The target is rabbit (Oryctolagus cuniculus) 15 kDa protein A, or possibly one domain of it: IPRRRLRYEEVVAQALQFYNEGQQGQPLFRLLEATPPPSLNSKSRIPLNFRIKETVCIFTLDRQPGNCAFREGGEERICRGAFVRRRWVRALTLRCDRDQRRQPEFPRVTRPAGPTA

The starting antibody Fv, with VH and VL each numbered sequentially: VH: QVQLQQSGPRLVRPSQTLSLTCAISGDSVSNEDSAWSWIRQSPSRGLEWLGRTYYDSSWKNDYAVSVKSRITVNPDTSRNQFTLQLNSVTPEDTALYYCARRVYDEETDLRSSPYWGQGTLVTVSS VL: QSALTQPASVSGSPGQSITISCTGTSSDVGILLTVSWYQQHPDKAPKVLLYEYDYRESGVSSRFSGSKSGNTASLTISGLQAEDQADYHCSSSTLNGAWVFGGGTKLTVL

Computed backbone of the complex, before any changes:
């Protein structure tokens, strides 16, 4: 039985898992908010728009994201992309950029090297 | 019933180009419901997909990263076949080469690879 | 790495059931991807058994079934027969358009 129906939330969760897997040795990010497209008339392309935030954990393959609290003042990122499902193509494109409206104002470290973000 | 018949040289010298042909009967190389691949098999690396060609409004190609700089897969609509060209071969390219047809079923959105050529053992040696 | 991981070998007795696993990352196995299973007897081309995780190719016995959980796809062979002794491969069409294979599993029927 084909499982061709994809819920937006499931696609976002898989995209975020893919993103975190590519960030080995970096902070694990969790979902803040997912913005569904206004219409999902096309089954071949699902645009992605969601926000993520840095957690206190470092990514590992065994780590459960729900056990990782958000880092206070942690970096937020805006993710945009698409999942494409065509006859011969199944591709995920995803780019997550630092949310400049939500940048940390001060470093969280105590070292004397300049107070830049 | 679709059949794939392979042909090409079985011995290639290092630094030369390995060229193989896969003739198709029972389908058209330009059929949008088909994708045409080359796969090789060796004891050390197992099965290894090399690349594909298919028609979707235009001819498209996808190649494995490991060979992308050396490979070309071309359709030939006039002879109803597709070819593999692998440049600058070394003994590590010695393998059993297969062509394969992947089939897309538009009603179910499912893909299967039920049709493989007979295999061609290519030895790269001086 | 993106290679699919299979056990190198499995064995079973006639009439038993066995399961072969195929594990990757979410870019190899998951809700957005497809996995196929192949049987290969010596000196023969691979023959597709299952595609899209659990769809049987036409003419394949219902003794072959597939499933998926997380990043692991599984092939189950029930009612094991001597003729099932072969190499078994999994493959996936990954998110970047690649087609990748597992290392293969040698099944021995004792």

All structures and effects on binding described here are computed, not measured.

The first candidate combines VH E32S, VH V103S and VL G97N, which are predicted to leave the Fv an equally good binder. VH S32 loses the glutamate's salt bridge to target R87 and its backbone hydrogen bonds to R87 and W88, while VH 103 only grazes W88 with either side chain. VL N97 adds packing against target V89 and a hydrogen bond to the R90 backbone, so gains and losses may cancel. The starting Fv remains the template, the best design so far and the one that receives the next edits.

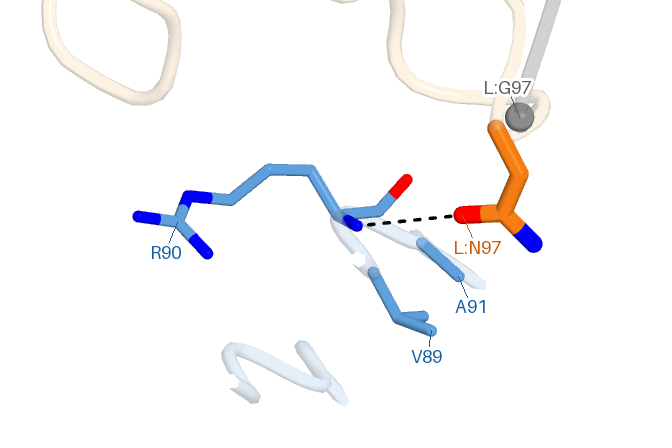
VL G97N, with the old residue in gray, the new one in orange and target V89, R90 and A91 in blue. Dashes in these pictures mark polar contacts in a single prediction; the discussion ignores those that don't recur across predictions.

VL I31F has no appreciable effect on predicted binding. The isoleucine lies against target L6 and Q14, whereas the phenylalanine reaches V11, Q14, A15, F83 and L92. An aromatic ring suits this largely nonpolar patch, but the wider contact brings no net benefit, and the edit is dropped.

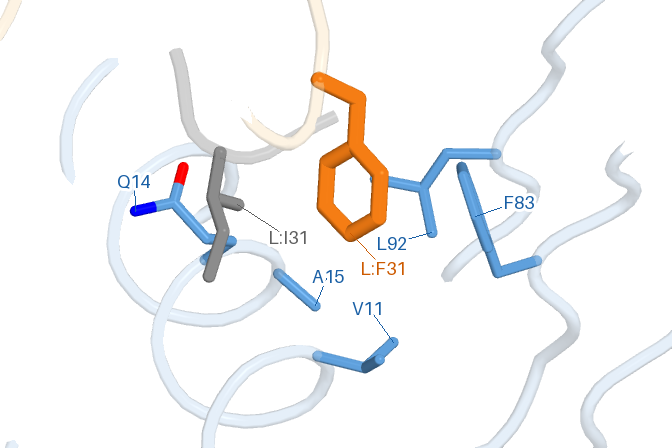
VL I31F among target V11, Q14, A15, F83 and L92, with the old binder superposed on the new pose.

As a variant of the template, the candidate with VH E32S, VH E107R and VL Y55E is modelled as an equally effective binder. VH S32 keeps a backbone hydrogen bond to target R87, but the salt bridges from VH 32 and 33 disappear. VH R107 merely brushes the target's N-terminal residues, and VL E55 still meets I1 without the tyrosine's hydrogen bond. New contacts, including a hydrogen bond from VH Y104 to target R3, may compensate. The template is unchanged.

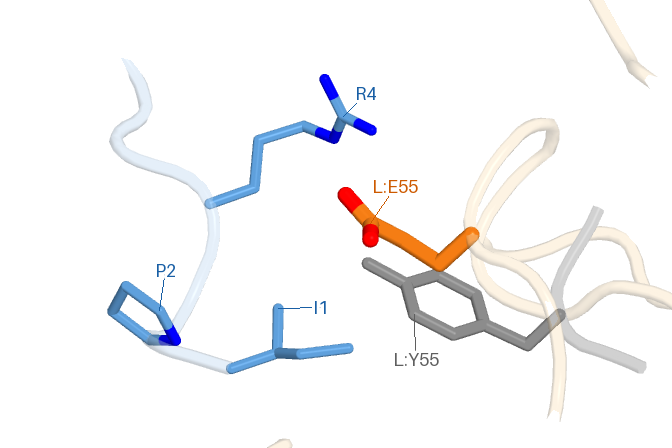
VL Y55E near target I1, P2 and R4.

If VL S26L, L32I and L95Y are made together, predicted binding goes down. VL L26 loses the serine's hydrogen bonds to target E21, and VL I32 leaves the patch formed by V11, Q14 and F83. The pose shifts, with VL Y95 giving up target F18 and L92 while forming backbone hydrogen bonds with R90 and A91. A looser hold on the target's helical surface is a plausible cause, although no single edit can be blamed. None is kept.

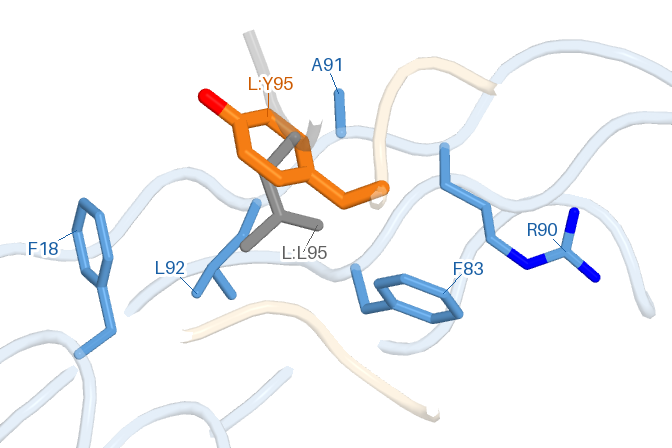
VL L95Y with target F18, F83, R90, A91 and L92.

Computed affinity following VH E32S, VH D33N and VL G97N turns out slightly higher. Both VH positions give up salt bridges to target R87, but N33 hydrogen-bonds to that arginine and S32 retains a backbone hydrogen bond to target W88. VL N97 again rests on target V89 and bonds to the R90 backbone. Neutral polar side chains thus seem adequate here, though the gain cannot be assigned to one edit. This candidate becomes the template.

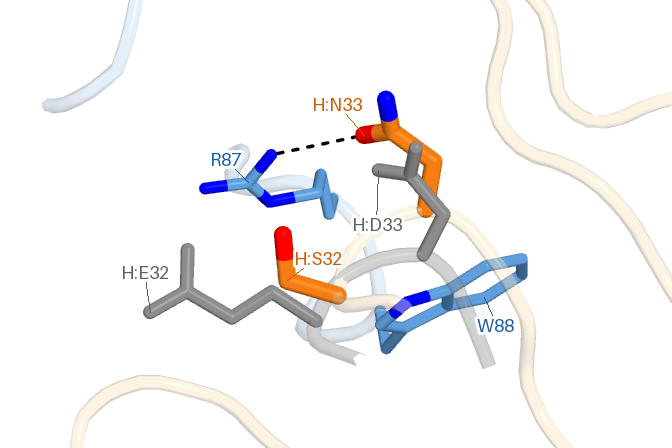
VH E32S and D33N beside target R87 and W88.

VH R52E, VL I31Y and VL Y55I together probably leave the Fv a weaker binder in the model. VH R52 lies against target W88 and hydrogen-bonds to its backbone, and the shorter, acidic glutamate does neither. VL Y31 hydrogen-bonds to target E10 but lets go of Q14, while VL I55 stays against I1. The losses at either W88 or Q14 could be responsible, and the template is retained.

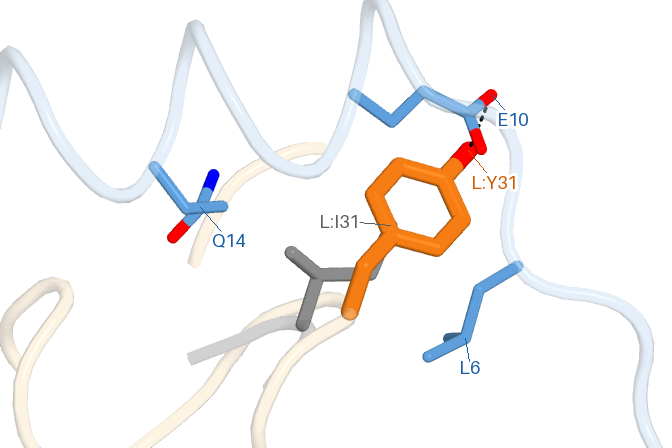
VL I31Y with target L6, E10 and Q14.

VL Y55E alone makes no clear difference to predicted binding. The tyrosine sits against target I1, which the glutamate hardly reaches. Although the target's N-terminal segment is rich in arginine, the new carboxylate finds no salt bridge there. The edit is not carried forward.

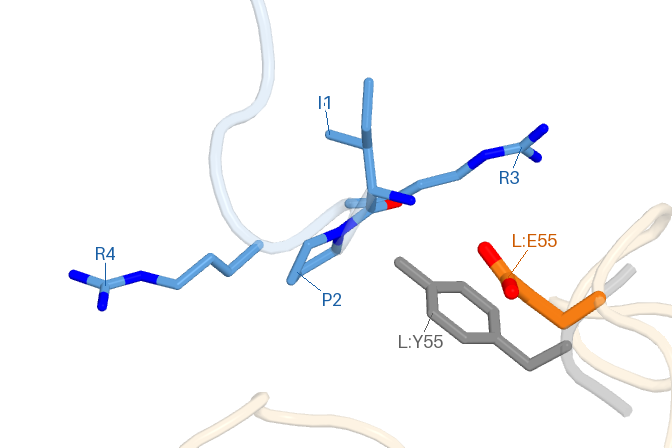
VL Y55E with target I1, P2, R3 and R4.

Relative to the template, VH R102L is expected to be an equally effective binder. Arginine and leucine both pack against target W88, which suggests that this position supplies mainly aliphatic surface to the tryptophan and that its charge is dispensable. The template keeps the arginine.

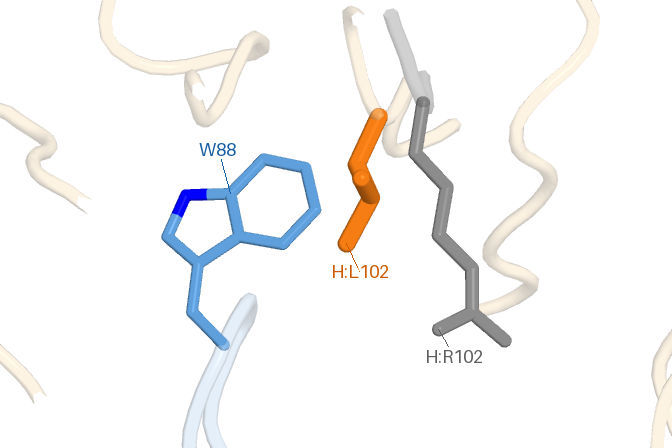
VH R102L beside target W88.

When VL L32Y is introduced, modelled binding stays put. The tyrosine preserves the leucine's contacts with target V11, Q14 and F83, and adds L6 and a backbone hydrogen bond to R90. Its neighbor VL I31, however, loses a backbone hydrogen bond to target Q14. The site appears to accept a larger side chain without rewarding it, and the leucine stays.

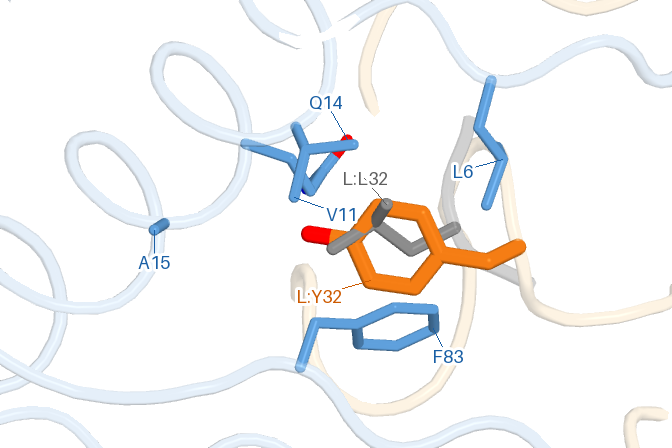
VL L32Y among target L6, V11, Q14, A15 and F83.

Predicted affinity after VH V103S is essentially unchanged. Valine and serine alike make only glancing contact with target W88, so the change in polarity probably has little to act on at the interface. The edit is set aside.

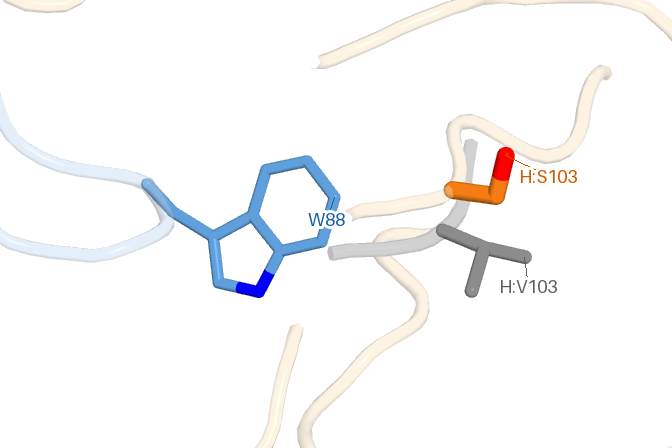
VH V103S near target W88.

VL S26R is predicted to leave the Fv a weaker binder. The serine fits against target Q17 and hydrogen-bonds to E21 through both backbone and side chain. Arginine could in principle pair with that glutamate, yet it scarcely touches it. Leucine lost the same bonds earlier, suggesting that a short hydrogen-bonding side chain suits this site better than bulk or complementary charge. The serine is retained.

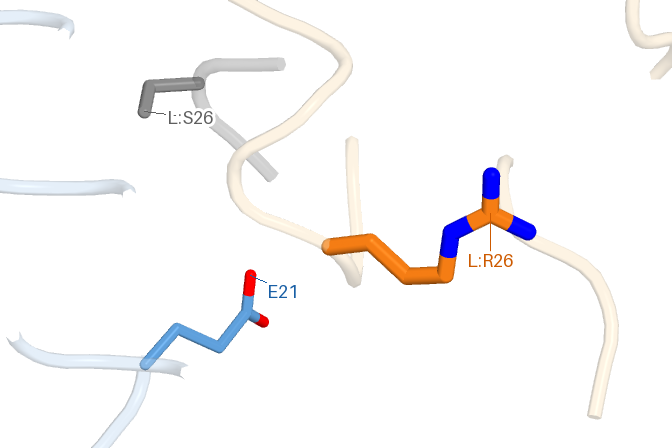
VL S26R and target E21, with the old binder superposed on the new pose.

VH R52F has no evident effect on computed binding. The phenylalanine cannot reproduce the arginine's hydrogen bond to the target W88 backbone and only skims that residue. Meanwhile VH D109 gains a salt bridge and a backbone hydrogen bond to target R90, which may offset the loss. VH R52 stays in the template, but its contacts do not appear indispensable.

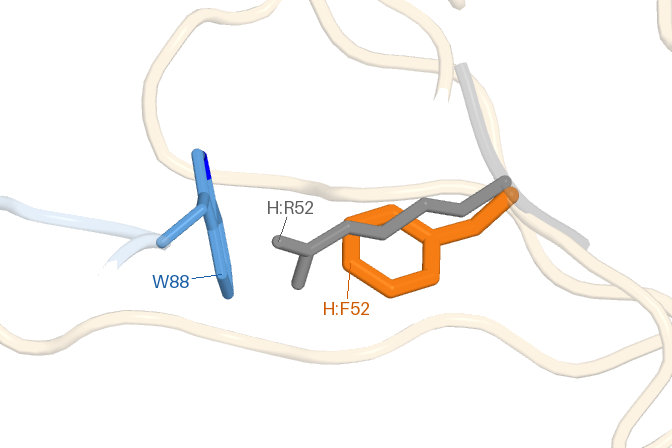
VH R52F near target W88.

The variant carrying VH N33W, VL L32R and VL E52V is predicted to be a far weaker binder than the template. It cannot be placed reliably on the target, so its contacts cannot be interpreted. In the template, VH N33 hydrogen-bonds to target R87, VL L32 covers V11, Q14 and F83, and VL E52 has no consistent partner. Putting a charge into the nonpolar site at VL 32 is one possible cause, untested on its own. All three edits are discarded.

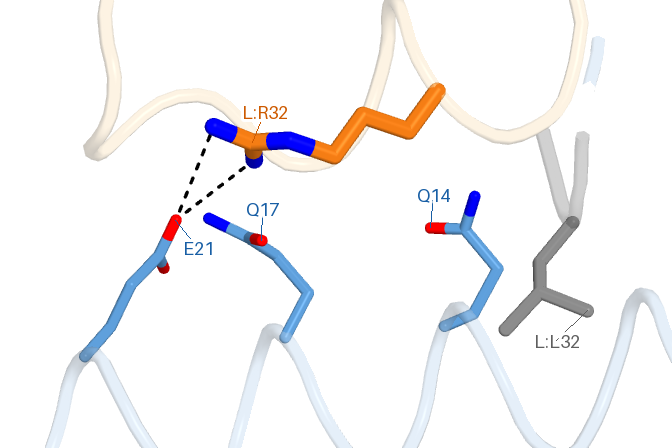
VL L32R with target Q14, Q17 and E21, with the old binder superposed on the new pose.

If VL T94E is made, predicted binding holds steady. The threonine is only marginally in touch with target R90, and the glutamate makes no lasting contact at all. An acid placed near an arginine does not necessarily form a salt bridge. The template stands.

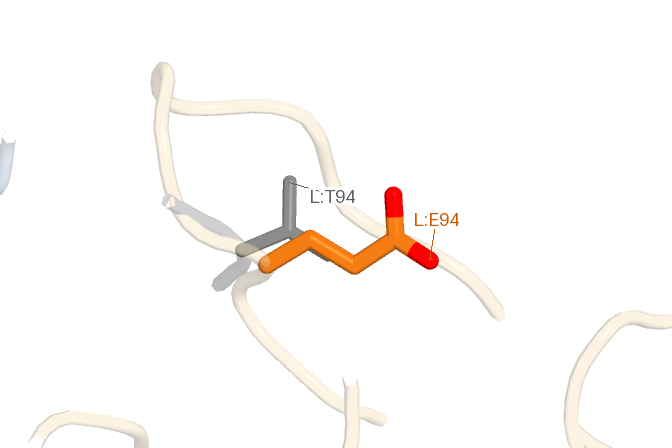
VL T94E, with no target residue close enough to be drawn.

Modelled affinity following VH R52Y, VH T108E and VL Y55L turns out far lower. The template uses VH R52 against target W88, and both VH T108 and VL Y55 against target I1. Disturbing the two regions at once may be too much, but the candidate has no dependable pose from which to read a cause. The edits are rejected.

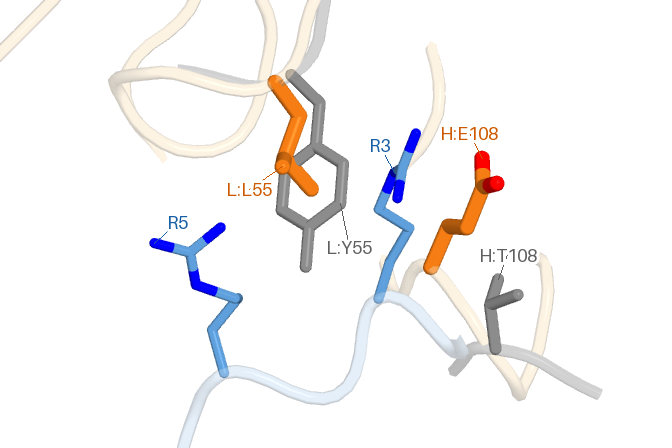
VL Y55L and VH T108E with target R3 and R5, with the old binder superposed on the new pose.

VH S113G is predicted to leave the Fv a slightly stronger binder. Neither residue at this CDR-H3 position engages the target consistently, so the contacts do not explain the gain. Glycine allows backbone angles that are unfavorable for serine and might help the loop settle, though this is conjecture. The edit joins the template.

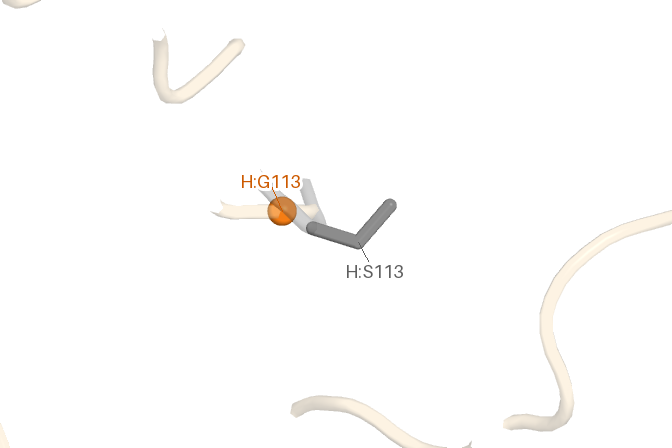
VH S113G, with no target residue close enough to be drawn.

VL I31V improves predicted binding. Valine, shorter by one carbon, no longer reaches target L6 but keeps the packing against E10 and Q14 and the backbone hydrogen bond to Q14. VL V29 and L32 now also hydrogen-bond to target Q14 through their backbones. The smaller side chain may let CDR-L1 seat better against the helix, whereas phenylalanine gave no gain despite its broader contact. This candidate becomes the template.

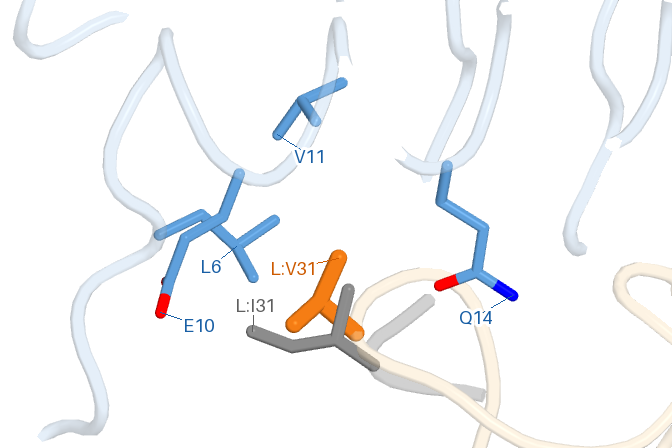
VL I31V with target L6, E10, V11 and Q14.

As a variant of this template, VL Y55E is modelled as a weaker binder. Here the tyrosine both lies against target I1 and hydrogen-bonds to the P2 backbone, while the glutamate only brushes R4. The same single edit was neutral when the tyrosine made no such bond, so its cost may depend on how the target's N-terminus is held. That reading is tentative, because a similar bond to I1 was lost without net penalty when Y55E accompanied VH E32S and E107R. The tyrosine is kept.

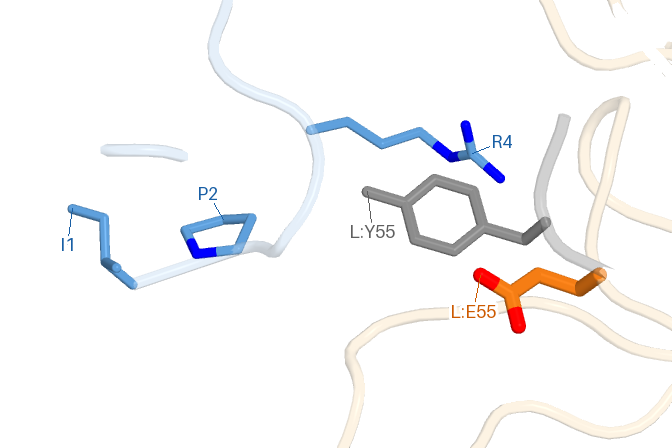
VL Y55E alongside target I1, P2 and R4.

The best design overall carries VH E32S, D33N and S113G with VL I31V and G97N. It is predicted to bind far better than the starting Fv, and its interface is modelled with moderate confidence.

Its sequence is: VH: QVQLQQSGPRLVRPSQTLSLTCAISGDSVSNSNSAWSWIRQSPSRGLEWLGRTYYDSSWKNDYAVSVKSRITVNPDTSRNQFTLQLNSVTPEDTALYYCARRVYDEETDLRSGPYWGQGTLVTVSS VL: QSALTQPASVSGSPGQSITISCTGTSSDVGVLLTVSWYQQHPDKAPKVLLYEYDYRESGVSSRFSGSKSGNTASLTISGLQAEDQADYHCSSSTLNNAWVFGGGTKLTVL

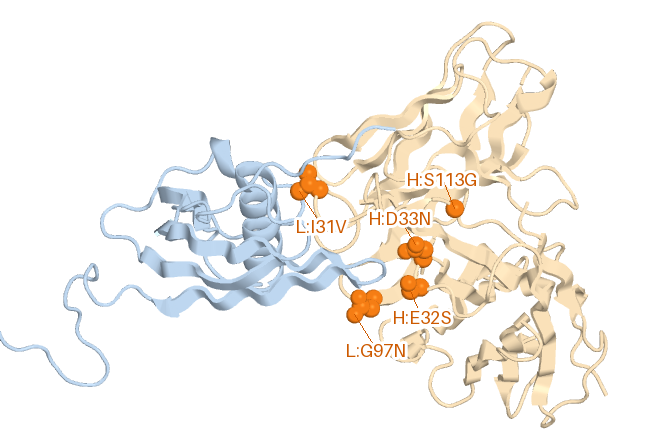
The whole final complex, with the target in pale blue, the binder in pale orange and the side chains that differ from the start as orange spheres.

The predictions favor a binder that holds both the target's helical surface from E10 to E21 and its basic segment around W88. Along the helix, they favor a small hydrogen-bonding serine at VL 26 for target E21, and a compact valine at VL 31, with the surrounding backbone bonded to target Q14. VL 32 is best kept hydrophobic against target V11 and F83, with leucine and tyrosine performing alike. VL L95 and N97 cover the target strand from V89 to L92, and VL Y55 holds the N-terminus by packing and a hydrogen bond.

Target W88 is surrounded by VH A35, R52, Y54, R102, Y104 and R111. Packing surface seems to matter more than charge at VH 102, and VH 52 tolerates phenylalanine. Neutral polar residues at VH 32 and 33 suffice for target R87, while acidic VH E106 and D109 pair with R87 and R85, respectively. Glycine at VH 113 is slightly favored without any steady contact.

The predictions disfavor a long side chain at VL 26 and, in the final context, glutamate at VL 55. They also disfavor several combinations that replace established contacts together, including one that places arginine at VL 32. Adding bulk for its own sake, or an acid simply because the target is rich in arginine, brings no predicted gain.